Nanobody variants against a Chitinophagaceae periplasmic heavy metal sensor

A glutamate, with a lysine one helical turn before it and an arginine one turn after, is the landmark of this site on a periplasmic heavy metal sensor from Chitinophagaceae. The binder is a nanobody (VHH). All structures are computed, and every binding outcome is a prediction drawn from the modelled interface, not a measurement.

Target sequence: MKKIFYILLFTFSLSSVSFAQEDDDPGGKLRDKMIEFIQDRLGLSKAEAQKFQPVFLDYLKDMRNTKQQFKGDKLILQQKIVDLRIRYRDQFKPIIGEKRSNAVFQHERDFVEKAIQERNDRLQNRQQEGRANKKTGLLQ

Starting nanobody: QLQLVESGGGLVQAGGSMRLSCAASRNTIRMYVGWHRQAPGKQRELVAKIFFTTPRYADSVKGRFTISRDNTKNTVYLQMNSLKVEDTAVYYCAASRFLSDDPYWGQGTQVTVSS

Predicted complex (target, then binder):
């Protein structure tokens, strides 16, 4: 699929953060699932997770503001996203160590890819159920 | 609707081994799948899970328990070795879709480890 190829070439794709946006995530449900996913993949202890979560929430807030501020210039936006991620990687290091800090944004990207796949699967299942119900009619 | 049925529980002596099976009524390839346990008077706790490709274990069972999945049989396994009396609990299979708040649970199977 073109999305996988594109993501492999550009590790900081803008699409990787759209699922954490508040307009697509009322109540912060998707955001909370992303944090849980990242903490699990990093193998954080309870104490580490408690310190990591507020810093990652700050990162998501800054990412949202950066995306809004520079939406008119995609090249500058890409530069600002890289700078932002480097700054937050440095903030993660004292909490979770260098090795795991280097992996945070890959796990963020993995979450987004899996969330897109899940949404597409739900849409296909809904379409197939709708076709089956129309054809059989009697089940309605 | 996904149904989960556990089997393989029973009585075992400390130091022994036992394998639990969880038969799923359909494919769980893209699901989070795991085992939880609840000892009498205690809260249900995670034992092991597979999240996509990586297994995770509670500290109390690391090195002794192995979770695995056979997608061709729609079955999830928990191999339990070097069993201890404190492993005595009802063991529950759980599965959930990615991003779902509502996991599917099995009915549970009793594991009793005697000294």
């Amino acid at each position: 699929m073109k999305k996988i190829f594109y993501i492999l070439l550009f590790t900081f794709s803008l699409s990787s953060v759209s699922f954490a946006q508040e307009d697509d995530d009322p109540g912060g449900k998707l955001r909370d699932k992303m944090i849980e996913f990242i903490q699990d993949r990093l193998g954080l202890s309870k104490a580490e997770a408690q310190k990591f979560q507020p810093v990652f929430l700050d990162y998501l807030k800054d990412m949202r503001n950066t995306k809004q501020q520079f939406k008119g210039d995609k090249l500058i936006l890409q530069q600002k996203i890289v700078d932002l991620r480097i700054r937050y990687r440095d903030q993660f290091k004292p909490i979770i160590g260098e090795k795991r800090s280097n992996a945070v944004f890959q796990h963020e990207r993995d979450f987004v890819e899996k969330a897109i796949q899940e949404r597409n699967d739900r849409l296909q299942n809904r379409q197939q159920e709708g076709r089956a119900n129309k054809k059989t009619g009697l089940l309605q | 609707q996904l149904q989960l049925v556990e089997s393989g529980g029973g009585l075992v002596q400390a130091g022994g081994s036992m394998r639990l099976s969880c038969a799923a009524s359909r494919n769980t390839i893209r699901m989070y799948v795991g085992w939880h346990r609840q000892a009498p008077g205690k809260q249900r706790e995670l034992v092991a899970k597979i999240f996509f490709t990586t297994p995770r274990y509670a500290d109390s069972v690391k090195g002794r328990f192995t979770i695995s999945r056979d997608n061709t049989k729609n079955t999830v396994y928990l191999q339990m070795n070097s069993l201890k009396v404190e492993d005595t609990a009802v063991y529950y299979c759980a599965a959930s879709r990615f991003l779902s708040d509502d996991p599917y649970w099995g009915q549970g199977t009793q594991v009793t480890v005697s000294s």

Residues are numbered sequentially along each chain, not by an antibody scheme. Each candidate edits the template, meaning the best nanobody so far, and is compared with it.

Candidate 1. Carrying F52T/S96R, the nanobody is predicted to be a far stronger binder than the starting design, which has no reliable pose on the target. In CDR2, Thr52 hydrogen-bonds to target Arg41. In CDR3, Arg96 forms a salt bridge with target Glu36, despite lying near the like charge of target Lys33. Both polar pairings plausibly help, but their effects cannot be separated. This candidate becomes the template.

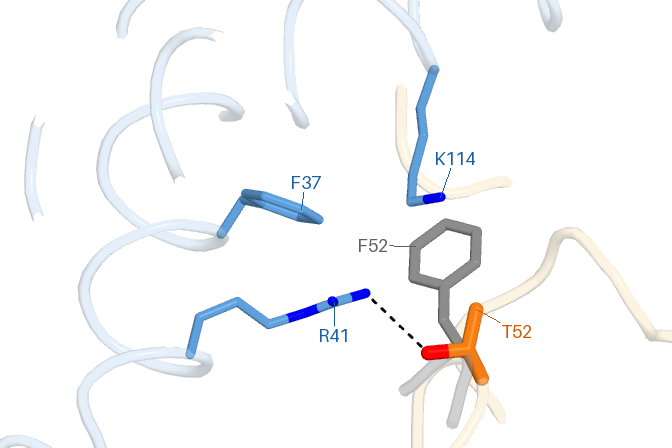
F52T beside target Phe37, Arg41 and Lys114, with the old side chain gray, the new one orange and target residues blue. Only one of the repeated predictions is pictured each time, with dashes for its possible hydrogen bonds; the discussion ignores those that don't recur across predictions.

Candidate 2. For R30L/R97Y, the predicted call is far worse. In the template, Arg30 of CDR1 rests against target Gln117 and pairs with Asp121, while Arg97 of CDR3 packs and pairs with target Glu118. The variant cannot be placed with confidence. Removing positive charges from this acidic stretch is the likely cause, though neither edit is isolated. Both arginines stay.

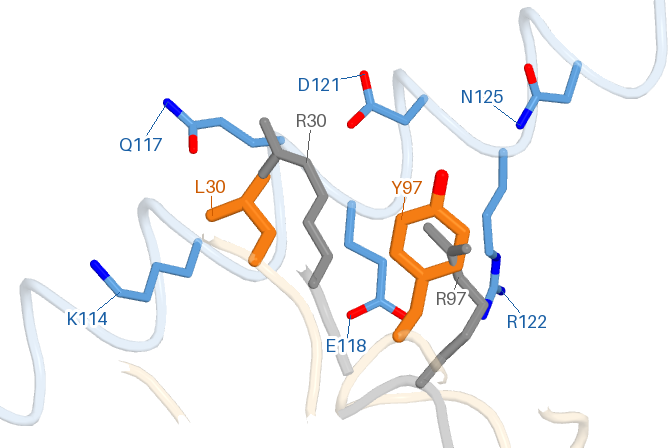
R30L/R97Y with nearby target residues, including Gln117, Glu118, Asp121 and Arg122.

Candidate 3. With I29S, the design roughly matches the template in predicted standing. Neither isoleucine nor serine at this CDR1 position keeps a lasting contact with the target, which may be why the change in size and polarity matters little. Binder Thr54 gains a hydrogen bond to target Arg41 without evident benefit. The edit is not carried forward.

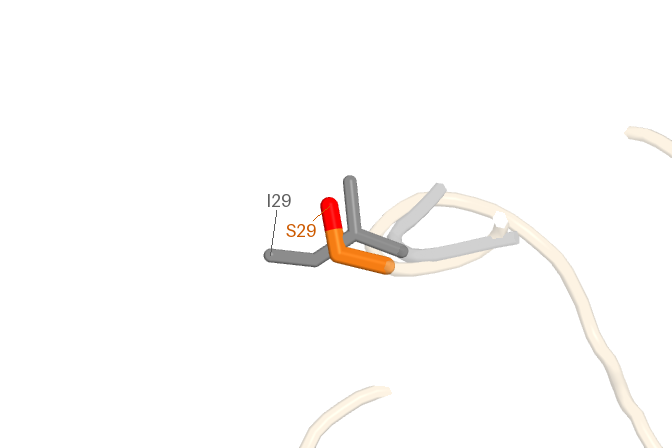
I29S, with no target residue close enough to be drawn.

Candidate 4. Should the binder carry L99R, its affinity is expected to fall sharply. Leu99 in CDR3 lies against target Leu30, Lys33, Phe111, Ala115 and Glu118, a patch with a nonpolar core and charged edges. With arginine, no convincing pose emerges. A long cationic side chain probably suits neither that core nor the neighbouring lysine. Leu99 is retained.

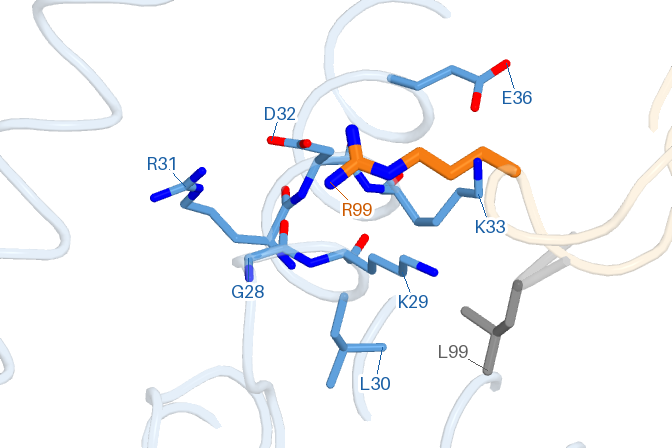
L99R laid onto the earlier design's pose, near target residues including Lys29, Leu30, Lys33 and Glu36.

Candidate 5. R26S is evaluated for its effect on binding, and the computed call is favorable. This CDR1 position has no steady contact with the target before or after. Elsewhere, binder Arg30 gains packing against target Lys114 and Glu118 and a salt bridge to Glu118. Binder Lys49, Leu99 and Asp101 lose their contacts with target Glu36, Leu30 and Lys29, respectively. The benefit may be indirect, through the seating of CDR1, but the contacts do not settle it. The edit joins the template.

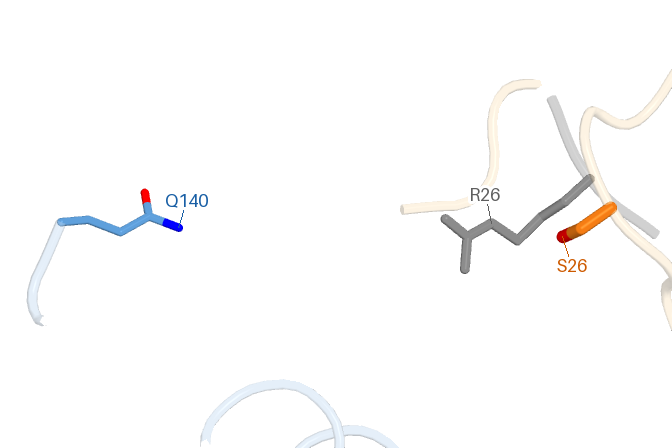
R26S with target Gln140.

Candidate 6. If D101R goes ahead, the template is predicted to remain much the better binder. Asp101 in CDR3 forms a salt bridge with target Lys33, and the arginine variant has no dependable pose. Reversing the charge presumably turns attraction into repulsion near a lysine that already has binder Arg96 close by. The edit is dropped.

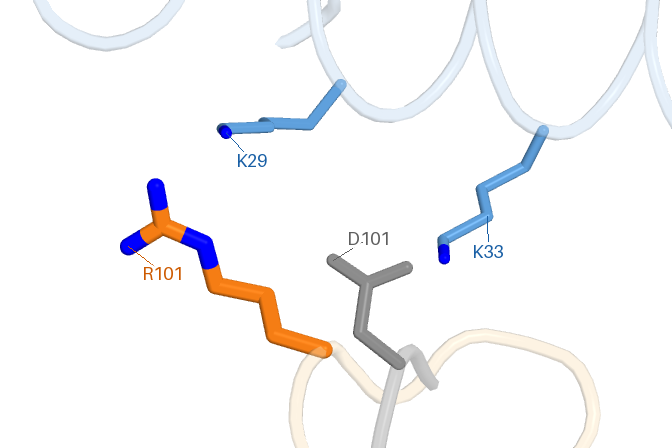
D101R with target Lys29 and Lys33.

Candidate 7. Carrying R30P, the nanobody is predicted to bind far more weakly than the template. Binder Arg30 lies along target Lys114, Gln117 and Glu118 and forms salt bridges with Glu118 and Asp121. The proline variant finds no settled position on the target. Proline supplies neither reach nor charge, and its ring may also distort CDR1. Arg30 stays.

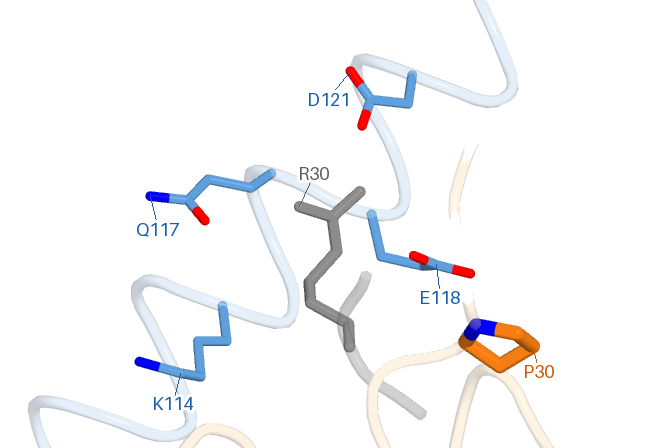
R30P laid onto the earlier design's pose, with target Lys114, Gln117, Glu118 and Asp121.

Candidate 8. For K49Y, the computed call is much worse. Lys49 in CDR2 pairs with target Asp40, whereas tyrosine leaves the pose uncertain. A neutral aromatic ring cannot replace that salt bridge, and its bulk may be hard to accommodate. The template is unchanged.

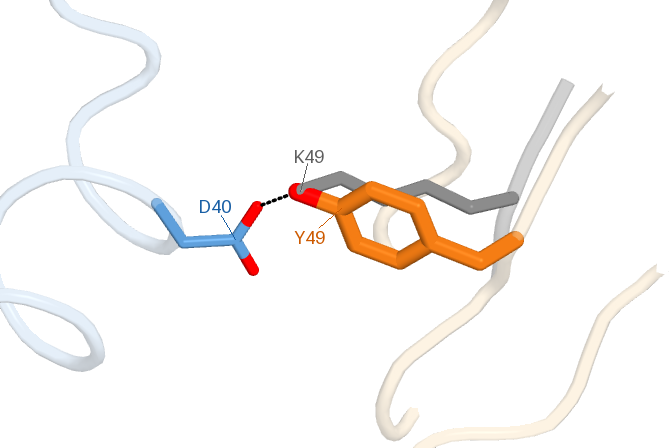
K49Y with target Asp40.

Candidate 9. With Y32I, the design underperforms the template in the prediction. Tyr32 in CDR1 rests on target Asp40, and isoleucine makes no persistent contact, probably because it is too short. Binder Arg30 also loses its hold on target Lys114 and Glu118. New contacts from binder Lys49, Thr54 and Arg97, to target Glu36, Arg41 and Glu118 respectively, apparently do not compensate. Tyr32 is kept.

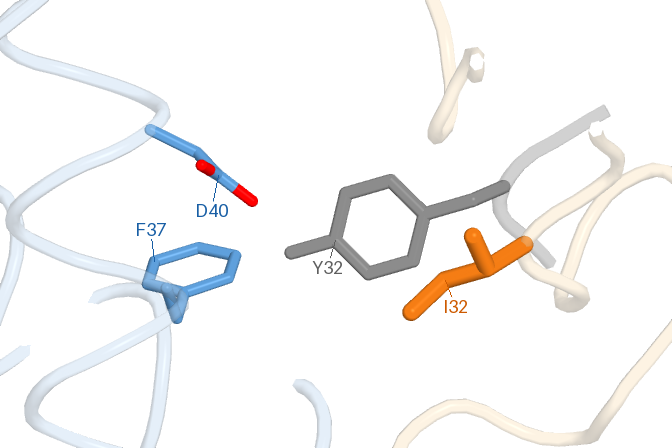
Y32I with target Phe37 and Asp40.

Candidate 10. Should the binder carry Y32E, its predicted affinity drops steeply. The contact with target Asp40 again disappears, as do those of binder Arg30 with target Lys114 and Glu118, although binder Arg97 and Leu99 gain some packing. Glutamate may fare worse than isoleucine because it both removes the ring and brings a negative charge toward Asp40. The edit is set aside.

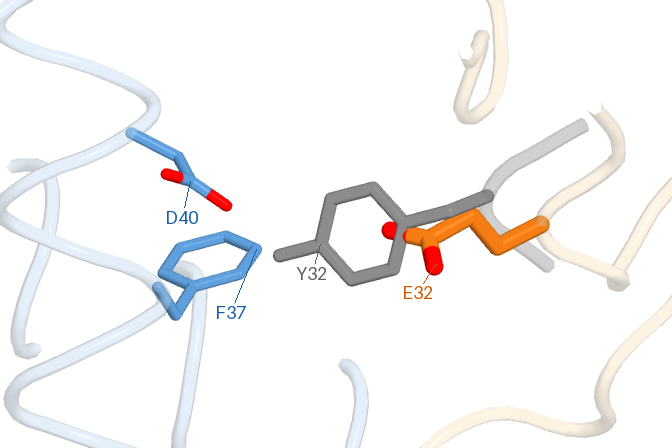
Y32E with target Phe37 and Asp40.

Candidate 11. R97G/L99V is assessed for binding, and the prediction is strongly unfavorable. In the template's CDR3, Arg97 pairs with target Glu118, and Leu99 sits against target Phe111, Ala115 and Glu118. The variant yields no trustworthy pose. Glycine removes a charge and can loosen the loop, while valine shortens the nonpolar reach, so either or both could be responsible. Neither is kept.

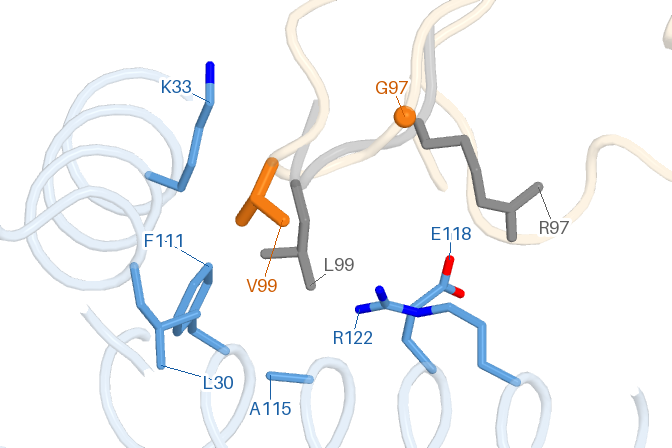
R97G/L99V laid onto the earlier design's pose, with target residues including Phe111, Ala115, Glu118 and Arg122.

Candidate 12. If Y32P goes ahead, the template is expected to be the better binder by a wide margin. Where binder Tyr32 leans on target Asp40, the proline variant cannot be docked reliably. Like the other replacements here it lacks the long aromatic side chain, and it may also strain the backbone. Tyrosine remains.

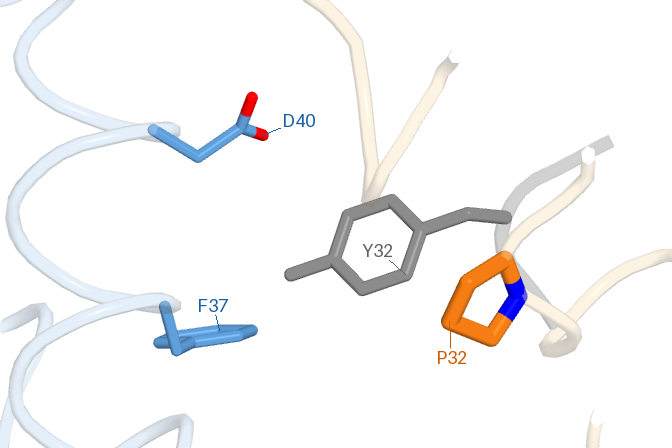
Y32P with target Phe37 and Asp40.

Candidate 13. Carrying F98L/D101S, the nanobody is predicted to bind about as well as the template. Phe98 in CDR3 contacts target Phe37, Phe111, Lys114, Ala115 and Glu118. Leucine keeps the packing on Phe111 and Lys114 and makes a backbone hydrogen bond to Glu118. Binder Ser101 only grazes target Lys33, so that salt bridge goes, and binder Arg30 lets go of target Lys114 and Glu118. Gains by binder Tyr32, Lys49 and Thr54, at target Asp40, Glu36 and Arg41 respectively, may offset these losses. The result suggests that losing the charge at position 101 is easier to absorb than reversing it. The template stands.

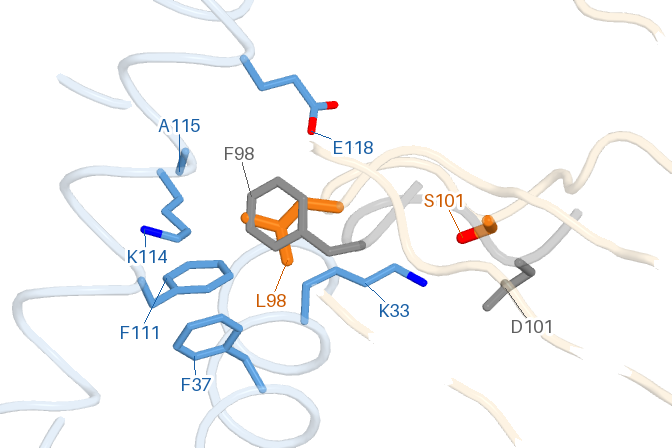
F98L/D101S with target Lys33, Phe37, Phe111, Lys114, Ala115 and Glu118.

Candidate 14. For F98I, the modelled call is worse. Isoleucine still meets target Phe37, Phe111 and Lys114, but exchanges packing on Ala115 and Glu118 for a backbone hydrogen bond to Glu118. Binder Arg97, Leu99 and Asp101 gain contacts, while Arg30 loses the same ones as in candidate 13. Branching near the backbone may fit less well than phenylalanine or leucine, although leucine was tried only alongside another edit and the contacts do not clearly explain the difference. Phe98 stays.

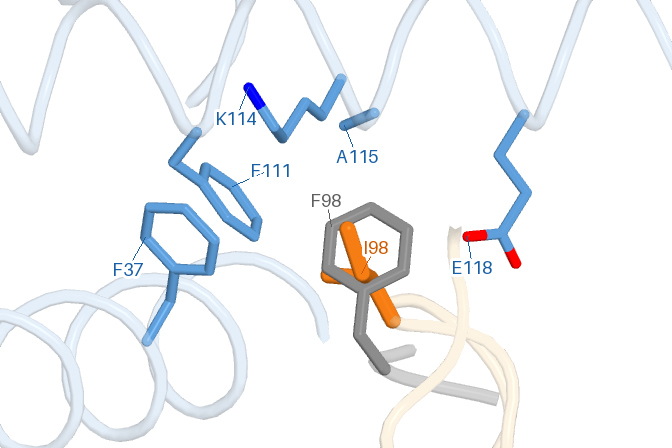
F98I with target Phe37, Phe111, Lys114, Ala115 and Glu118.

Candidate 15. With R30K, the design falls far below the template in predicted standing. Lysine preserves the salt bridge to target Asp121 but loses the one to Glu118, along with the packing on Lys114, Gln117 and Glu118. Binder Lys49 gains a bridge to target Glu36. Charge alone seems insufficient at position 30, where arginine's longer reach and broad guanidinium group can span neighbouring helical turns. The edit is not adopted.

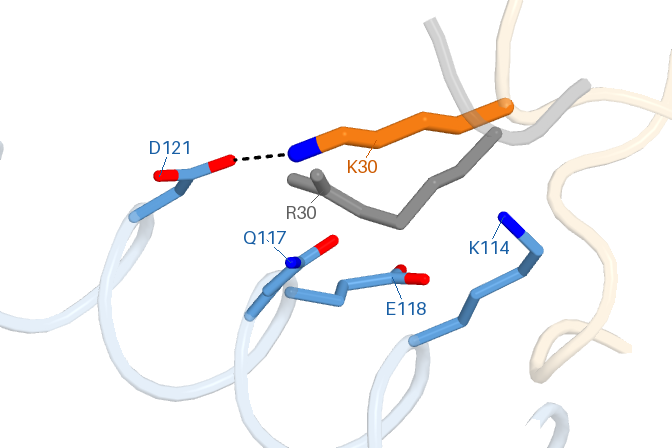
R30K with target Lys114, Gln117, Glu118 and Asp121.

Candidate 16. Should the binder carry S100N, its computed affinity falls a long way. Ser100 in CDR3 makes a backbone hydrogen bond to target Lys33, and the asparagine variant has no well-defined pose. Asparagine could in principle make the same bond, so that contact does not explain the loss. Crowding or a change in loop shape is possible. Ser100 is retained.

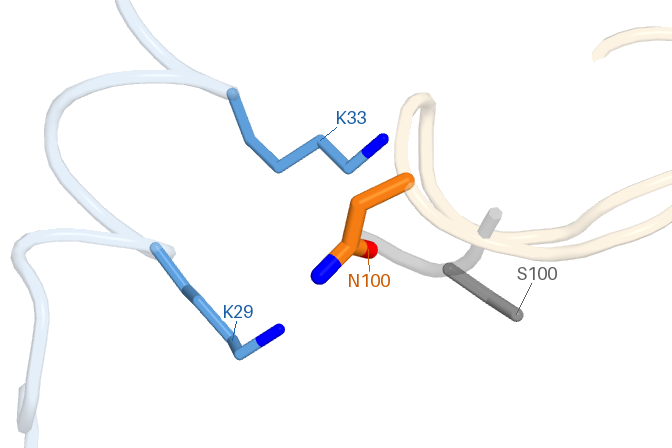
S100N laid onto the earlier design's pose, with target Lys29 and Lys33.

Candidate 17. T52E is evaluated for its effect on binding, and the predicted call is favorable. Thr52 in CDR2 only brushes target Arg41 and Lys114, whereas glutamate forms salt bridges with both and packs against Lys114. A longer, acidic side chain appears well suited to this basic pair. Binder Tyr32 adds packing on target Glu36 and a hydrogen bond to Asp40, binder Lys49 gains a bridge to Glu36, and binder Phe98 loses touch with target Phe37. The edit is carried forward.

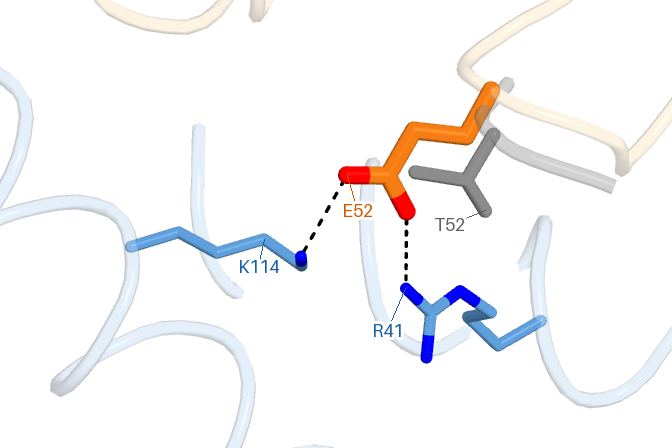
T52E with target Arg41 and Lys114.

The best design overall is candidate 17, which differs from the start by R26S/F52E/S96R. It is predicted to bind far better than the start, with a confidently modelled interface.

Final nanobody: QLQLVESGGGLVQAGGSMRLSCAASSNTIRMYVGWHRQAPGKQRELVAKIFETTPRYADSVKGRFTISRDNTKNTVYLQMNSLKVEDTAVYYCAARRFLSDDPYWGQGTQVTVSS

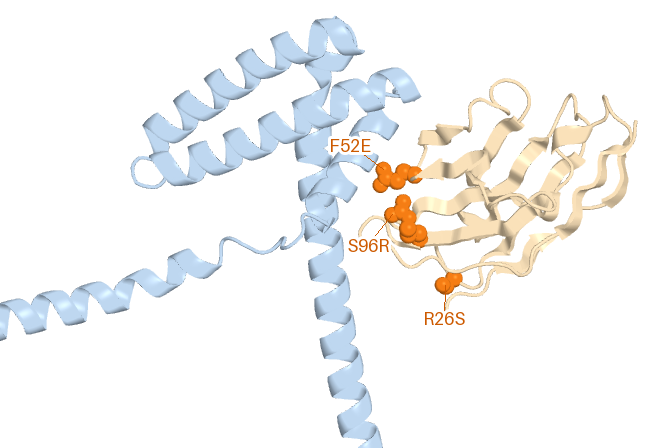
The whole final complex, with the target pale blue, the binder pale orange and side chains that differ from the start as orange spheres.

The predictions favor a binder that matches the charges along the target's helices and covers the nonpolar patch among them. Target Glu118 and Asp121 call for arginine at binder position 30, supported by Arg97 at Glu118. Target Glu36 and Asp40 are met by binder Lys49, Arg56 and Arg96, with tyrosine preferred at position 32. Target Arg41 and Lys114 favor glutamate at binder position 52. Around target Phe111 and Ala115, the favored cover is binder Phe98 and Leu99, while binder Phe51, never varied, rests on target Phe37 and Lys114. Near target Lys33, binder Ser100 and Asp101 fit well, though serine at 101 is tolerated alongside F98L. Away from direct contact, serine is preferred to arginine at binder position 26 and makes little difference at 29.

On the binder, the predictions disfavor arginine at 99 or 101, proline at 30 or 32, glutamate or isoleucine at 32, and tyrosine at 49. They also caution against seemingly conservative edits at the interface, since R30K, F98I and S100N all weaken modelled binding.